The target is a hypothetical protein from Thiomonas delicata, or possibly one domain of it.

Target sequence: MNPRRVHKLMLDHFVEPPLTLDWAIVADGQGLRGSRLADGLRRHFGQDSLVIEVSRKEGAMLPTEDAMAYIEKHVLRGSIKIANRAFTAFYMVASNGVAGGWTMPGNHAAASSADGTAQGMLEAD

Starting design, a helical minibinder of 79 residues: MSEEELRKLGFKVAEAVLEIAEEDPEEFKKMLGYLVMGSKNLRKLAYEKLKDAVEKGDKEEIKKLLKELIEAVEEVESQ

Backbone model:
């Protein structure tokens, strides 16, 4: 999926985190604490495919197992927004080395197919 | 200050805020939310304000400065 399509999906469907989210340390000045972030992503998303936005021009859709390497490459550039394909579960990895996940089950109303929600409800690239 | 030094300071600030929030979670926990979701200018101002206290590990000064920052952010948000 190209980054501009990822950005449009995030504009349309991404739910902002609660202000008081339980943020956890996942990186330091040397880089990500990879096992901590990987465990958090697996726990939150299982084996789903993730929509990942780094910026307007940088993003991808990747399996959870492949997302970690992509996130590590980009985390120091800025905050990274993550959602499942249904846009019912969300995660953020911030440039100051904290991360956390939250859910919005009500977002699933148009997601009888995760691709349908992301592509069938939005105009094509 | 270099971009790398600012980033390292940001991590130290986040770590310090989390440690303090274990003691008083309702007041300090939202400060991380403000830093994550706020502007680059807010992050830079906050990190610069907290730099000396965080580098010294002066927990009481960090708490004092965090209370001042939270009050300032919330005053602006209420306008």
């Amino acid at each position: 999926m190209n980054p501009r399509r990822v950005h449009k999906l995030m504009l349309d469907h991404f739910v902002e985190p609660p202000l008081t989210l339980d943020w956890a340390i996942v990186a330091d000045g040397q880089g990500l604490r990879g096992s901590r972030l990987a465990d958090g992503l697996r726990r939150h998303f299982g084996q789903d495919s993730l929509v990942i936005e780094v910026s307007r021009k940088e993003g991808a859709m990747l399996p959870t197992e492949d997302a970690m390497a992509y996130i590590e490459k980009h985390v120091l550039r800025g905050s990274i927004k993550i959602a499942n394909r249904a846009f019912t579960a969300f995660y953020m990895v911030a440039s100051n080395g904290v991360a956390g996940g939250w859910t919005m089950p009500g977002n699933h109303a148009a997601a009888s197919s995760a691709d349908g929600t992301a592509q069938g409800m939005l105009e094509a690239d | 200050m270099s971009e790398e030094e600012l980033r390292k300071l940001g991590f130290k600030v986040a770590e310090a805020v989390l440690e303090i929030a274990e003691e008083d979670p309702e007041e300090f926990k939202k400060m991380l939310g403000y830093l994550v979701m706020g502007s680059k200018n807010l992050r830079k101002l906050a990190y610069e304000k907290l730099k000396d206290a965080v580098e010294k590990g002066d927990k009481e000064e960090i708490k004092k400065l965090l209370k001042e920052l939270i009050e300032a952010v919330e005053e602006v948000e209420s306008q």

The site consists mostly of target loops, including Glu16 to Trp23, Ile25, Ala27 to Gly29, Ser95 and Asn96, alongside strand residues such as Ala94 and Gly97. Every structure here, and every gain, loss or tie, is estimated by computation rather than measured. Each design changes binder residues in the incumbent, the best design so far, and is compared with it.

Problem. What does isoleucine in place of Gly33, in helix 2, do?

Solution. Computed binding goes down sharply. Gly33 only grazes the target's Leu19 and Trp23, and with isoleucine no reliable complex emerges. A large, branched side chain probably cannot fit where the helix passes so close.

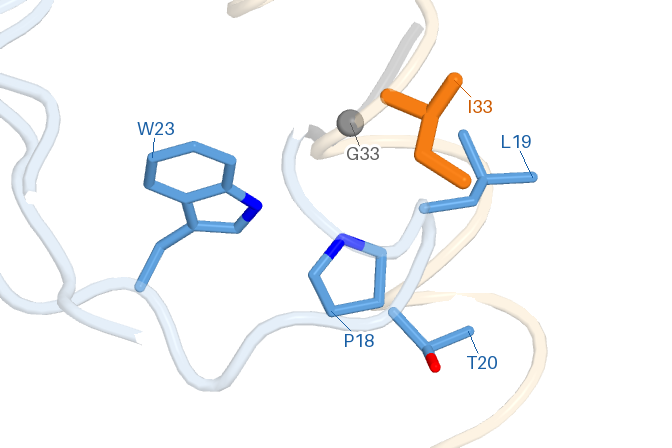
Isoleucine in place of Gly33, overlaid on the earlier pose near target Leu19 and Trp23, with old side chains gray, new ones orange and target residues blue. These views use one predicted model apiece and draw its polar contacts as dashes; the text goes by what most predictions agree on, which may be fewer bonds.

Problem. How does valine in place of Ile20, in helix 1, fare?

Solution. It is predicted to be advantageous, and this design becomes the incumbent. Neither side chain steadily touches the target, and the binder's Lys29 stops packing against target Thr20, so the contacts do not explain the gain.

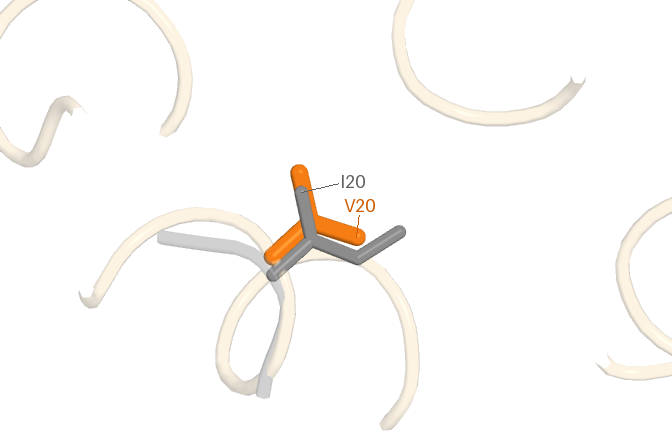
Valine in place of Ile20, with no target residue near enough to draw.

Problem. What follows from isoleucine in place of Lys29, glutamine in place of Met37 and phenylalanine in place of Arg43?

Solution. The set is predicted to be very damaging, and yields no dependable pose. In the incumbent, Lys29 forms a salt bridge with target Asp22, Met37 rests on target Pro17 and Leu19, and Arg43 brushes target Ser95. Losing the charge pair or the nonpolar packing could matter, but the effects cannot be separated.

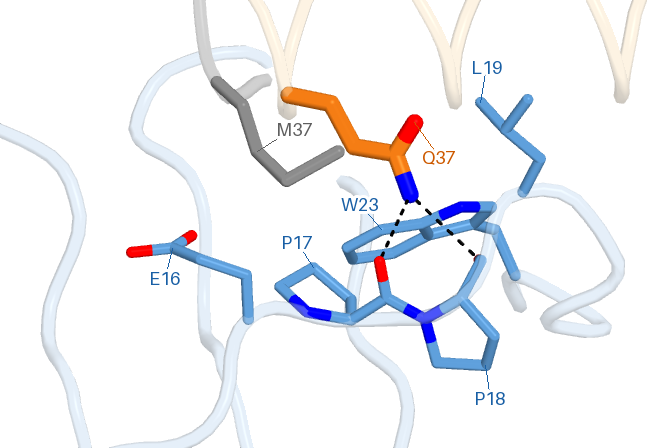
Glutamine in place of Met37, near target Pro17, Leu19 and Trp23.

Problem. What about glutamine in place of Arg7, alanine in place of Gly33 and valine in place of Ala46?

Solution. Computed binding goes up, and all three changes enter the incumbent. Arg7 hardly reached target Leu76, whereas Gln7 packs against it and hydrogen-bonds to the backbone of target Leu76 and Ser95. Ala33 settles against target Leu19, suggesting room for a methyl group where isoleucine seemed too large. Position 46 has no lasting target contact either way. No single change can claim the gain.

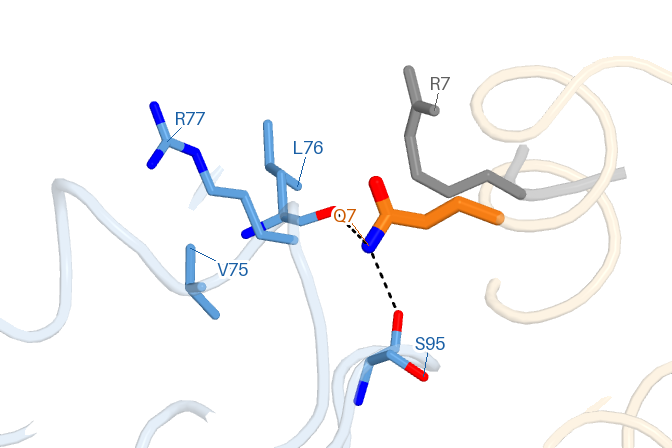
Glutamine in place of Arg7, near target Leu76 and Ser95.

Problem. What happens with arginine in place of Phe11, in helix 1?

Solution. Computed binding falls steeply. The phenyl ring lies across target Ala27, Asp28, Gly29, Asn96 and Gly97. Arginine offers only a hydrogen bond to the Asp28 backbone, the binder shifts, and its Gln7 loses the bond to target Ser95. A flexible, charged chain seems a poor substitute for a flat ring here.

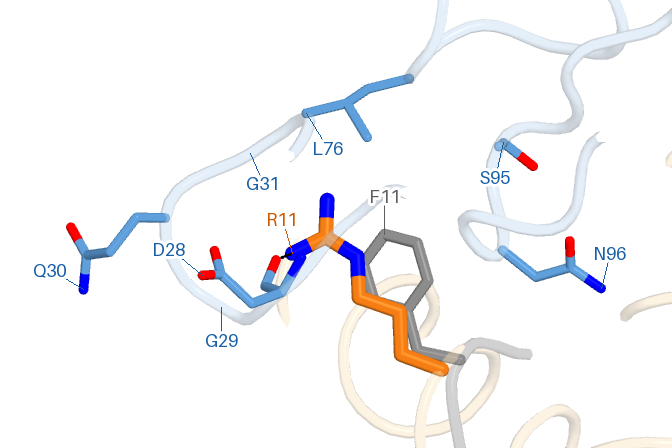
Arginine in place of Phe11, near target Asp28, Gly29 and Asn96.

Problem. Suppose arginine in place of Phe11 comes with tyrosine in place of both Gly10 and Glu15?

Solution. This combination is predicted to be severely damaging. Tyr10 lacks even glycine's slight contact with target Asn96, Arg11 merely skims target Leu76, and position 15 moves from target Ile25 to Asp28 and Gly29. In the displaced pose, the binder's Lys30 and Leu32 leave target Leu19 and Trp23. The added rings do not make up for the missing one.

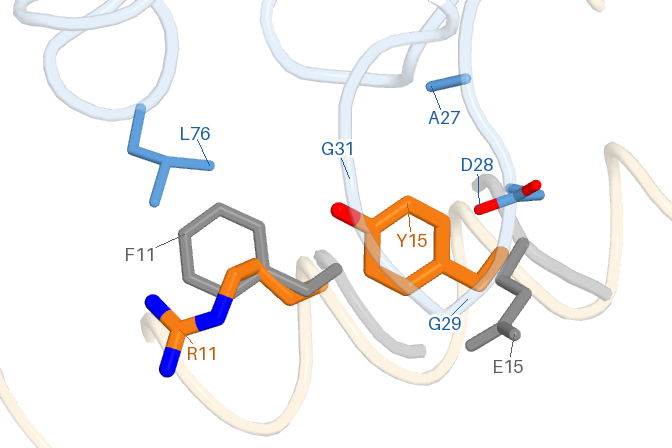
Arginine in place of Phe11 and tyrosine in place of Glu15, near target Asp28, Gly29 and Leu76, with the old binder overlaid on the new pose.

Problem. Does alanine in place of Val76, in the binder's helix 4, matter?

Solution. Computed binding goes up, making this the incumbent. Neither residue keeps a contact with the target. Alanine suits helices better than valine does, so the benefit may lie in the binder's own fold.

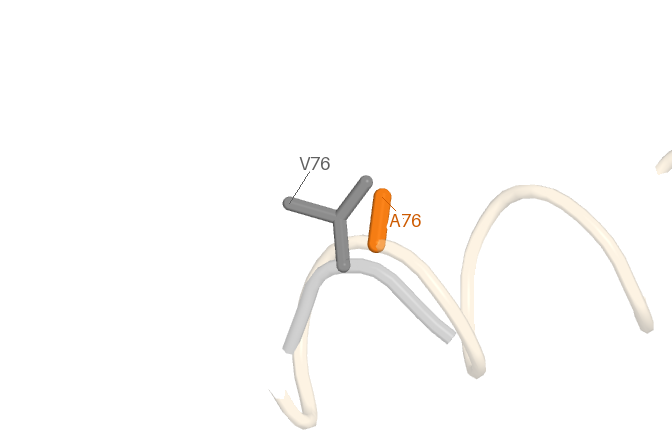
Alanine in place of Val76, with no target residue near enough to draw.

Problem. What is the effect of glutamine in place of Glu15?

Solution. The change is predicted to be tolerated, with binding about level, and the incumbent stays. Glutamine gives up the salt bridge to target Arg33 but still packs against target Ile25. The charge pair therefore appears dispensable.

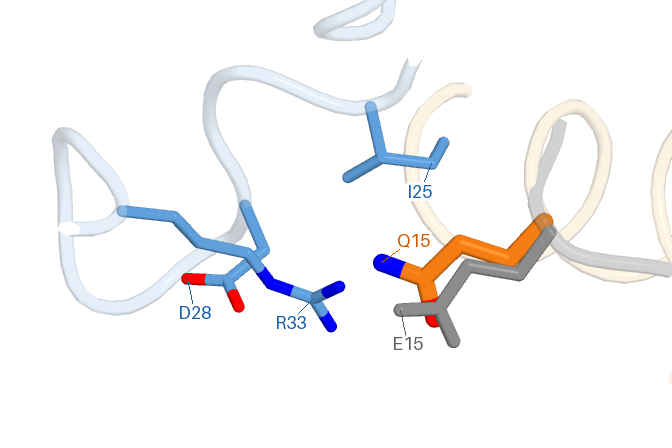
Glutamine in place of Glu15, near target Ile25 and Arg33.

Problem. How does leucine in place of Lys30, in helix 2, compare?

Solution. Computed binding goes down by a wide margin. Both side chains lie against target Leu19, but the pose moves. The binder's Tyr34 leaves Leu19 and its Gln7 loses the backbone bond to target Leu76. New packing elsewhere, such as binder Val36 on target Val98, does not compensate. Why leucine moves the binder is unclear.

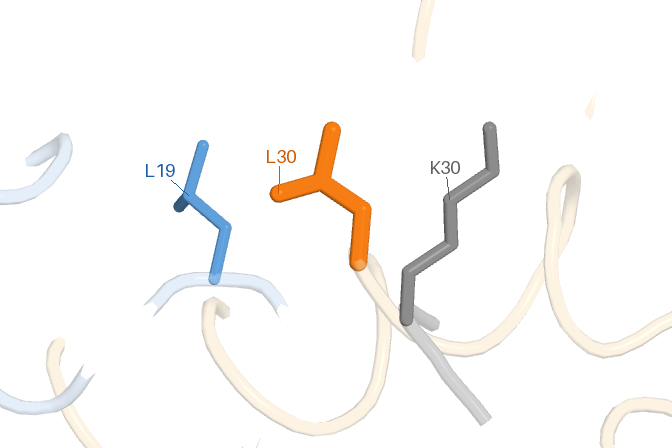
Leucine in place of Lys30, beside target Leu19.

Problem. What results from proline in place of Glu15, glutamine in place of Tyr34 and phenylalanine in place of Tyr47?

Solution. Together they are predicted to be highly damaging, leaving no trustworthy complex. Proline may disrupt helix 1 beside target Ile25, glutamine removes a ring from target Leu19, and phenylalanine lacks the hydroxyl with which Tyr47 can hydrogen-bond to target Asn96. Any of these could contribute.

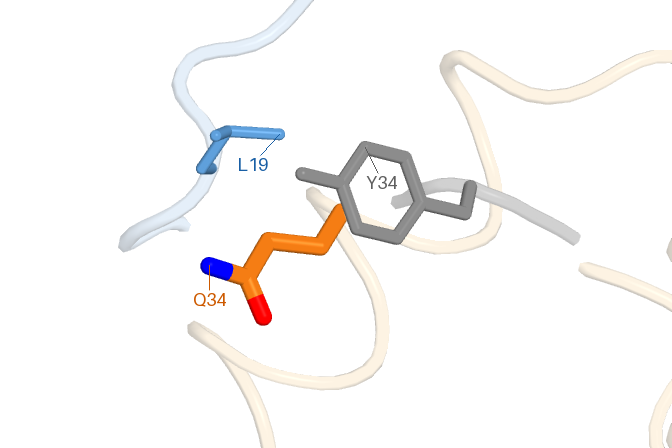
Glutamine in place of Tyr34, overlaid on the earlier pose beside target Leu19.

Problem. And arginine in place of Glu15, phenylalanine in place of Tyr34 and asparagine in place of Tyr47?

Solution. Computed binding drops heavily, and the binder's placement is uncertain. Arg15 would face a like charge in target Arg33, and Asn47 may be too short to reach target Asn96. Phe34 retains a ring for target Leu19, but its own effect is hidden by the others.

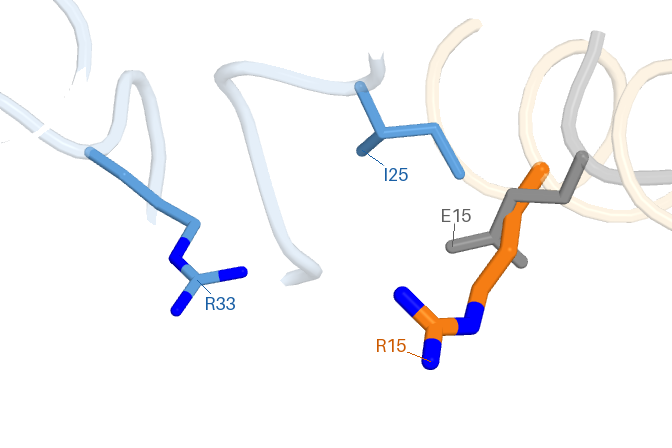
Arginine in place of Glu15, near target Ile25 and Arg33.

Problem. What does glutamine in place of Phe11 do?

Solution. It is predicted to be damaging, though less so than arginine was. The ring's broad footprint, which now includes target Leu76, shrinks to target Asn96 alone, and binder Gln7 again loses its bond to target Ser95. Even an uncharged polar chain seems unable to cover this surface.

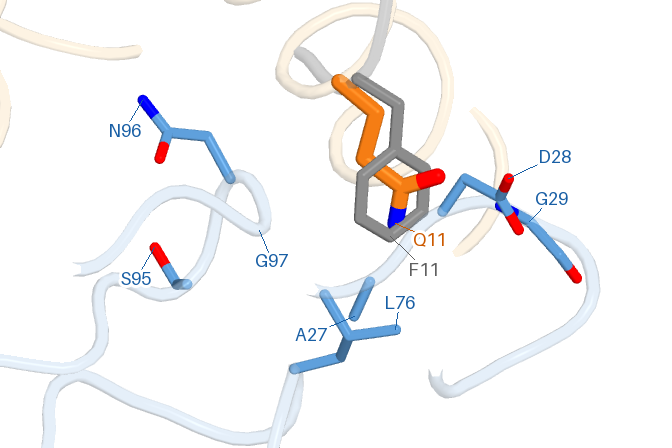
Glutamine in place of Phe11, near target Ala27, Asp28, Asn96 and Gly97.

Problem. How does phenylalanine in place of Leu18, in helix 1, fare?

Solution. Computed binding goes down. The ring keeps leucine's contact with target Ile25 and adds target Ala24. In helix 2, Ala33 and Val36 gain contacts with target Trp23 and Val98, while Lys30 leaves target Leu19. The extra bulk may disturb the fit, despite the added contacts.

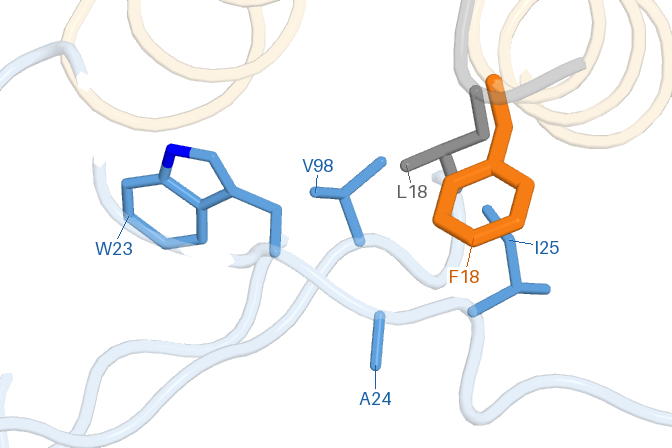
Phenylalanine in place of Leu18, near target Ala24 and Ile25.

Problem. What comes of lysine in place of Leu32, arginine in place of Met37 and phenylalanine in place of Tyr47?

Solution. A large loss of binding is predicted, with no credible pose. In the incumbent, Leu32 covers target Trp23 and Met37 meets target Glu16, Pro17 and Met92. Charges probably suit these largely nonpolar contacts poorly, but Tyr47's bond to target Asn96 is removed too, so the cause is unresolved.

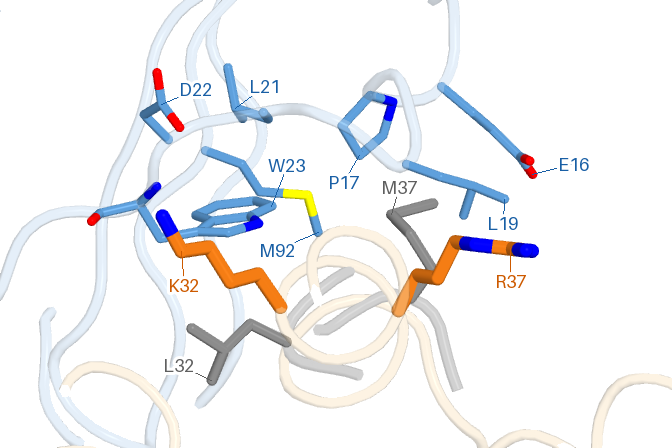
Lysine in place of Leu32 and arginine in place of Met37, overlaid on the earlier pose near target Pro17, Trp23 and Met92.

Problem. What happens with lysine in place of Gly10, in helix 1?

Solution. The change is predicted to be damaging. Lysine packs against target Asn96, which glycine scarcely touched, but binder Tyr47 loses its hydrogen bond to that residue and binder Gln7 loses its bond to target Leu76. A long side chain here may crowd its neighbours.

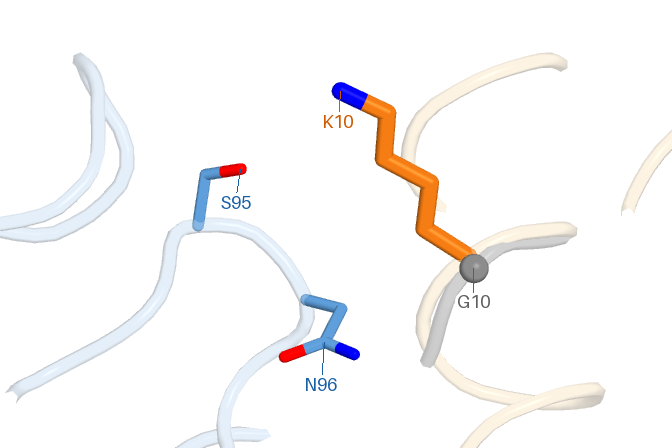
Lysine in place of Gly10, near target Ser95 and Asn96.

Problem. What about leucine in place of Phe11, phenylalanine in place of Val36 and tryptophan in place of Tyr47?

Solution. Computed binding goes far down, and no convincing complex is found. Leucine offers less surface than the ring at position 11, phenylalanine may overfill valine's place against target Trp23, Met92 and Ala94, and tryptophan drops the hydroxyl facing target Asn96. Their separate effects are unknown.

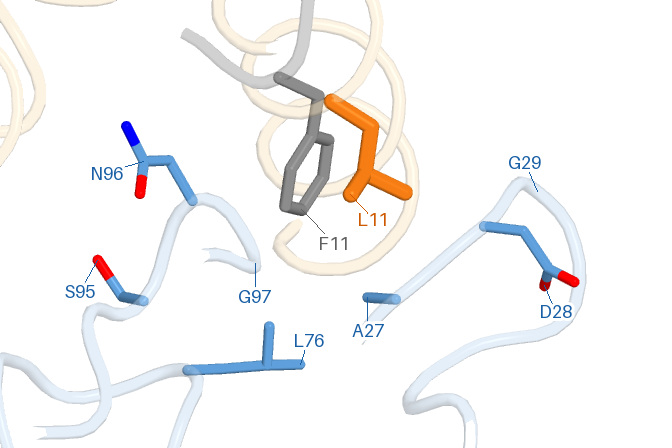
Leucine in place of Phe11, near target Ala27, Asp28, Asn96 and Gly97.

The best design overall carries Gln7, Val20, Ala33, Val46 and Ala76. It is predicted to bind far better than the starting design, with a confidently modelled interface.

Final sequence: MSEEELQKLGFKVAEAVLEVAEEDPEEFKKMLAYLVMGSKNLRKLVYEKLKDAVEKGDKEEIKKLLKELIEAVEEAESQ

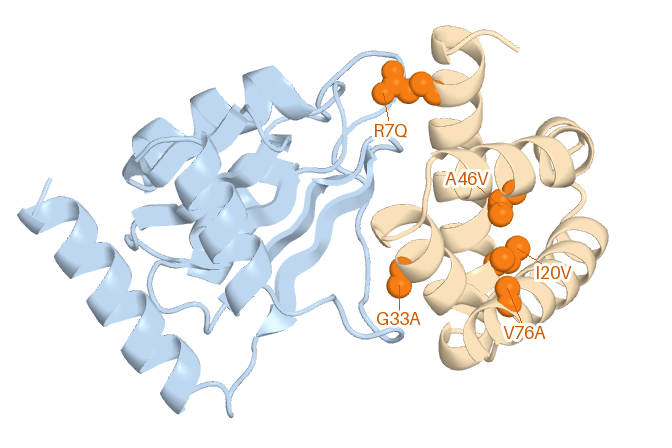
The whole final complex, with the target pale blue, the binder pale orange and side chains that differ from the start as orange spheres.

For helix 1 of the binder, the predictions favor phenylalanine at 11, spread between the target's Ala27 to Gly29 loop and Asn96 and Gly97. They also favor glycine at 10, leucine at 18 and either glutamate or glutamine at 15, the last two positions resting on target Ile25. Glutamine at 7 bonds to the target's backbone, though its benefit is seen only in combination.

In helix 2, they favor a small residue at 33 and lysine over leucine at 30, both against target Leu19. The best design also keeps Leu32 and Val36 on target Trp23, Tyr34 on target Leu19, Met37 on target Pro17, Lys29 paired with target Asp22 and, from helix 3, Tyr47 bonded to target Asn96. These are changed only in groups, so their individual importance is less certain. Away from the interface, the smaller Val20 and Ala76 are preferred. The predictions argue against polar replacements at 11 and against added bulk at 10, 18 or 33.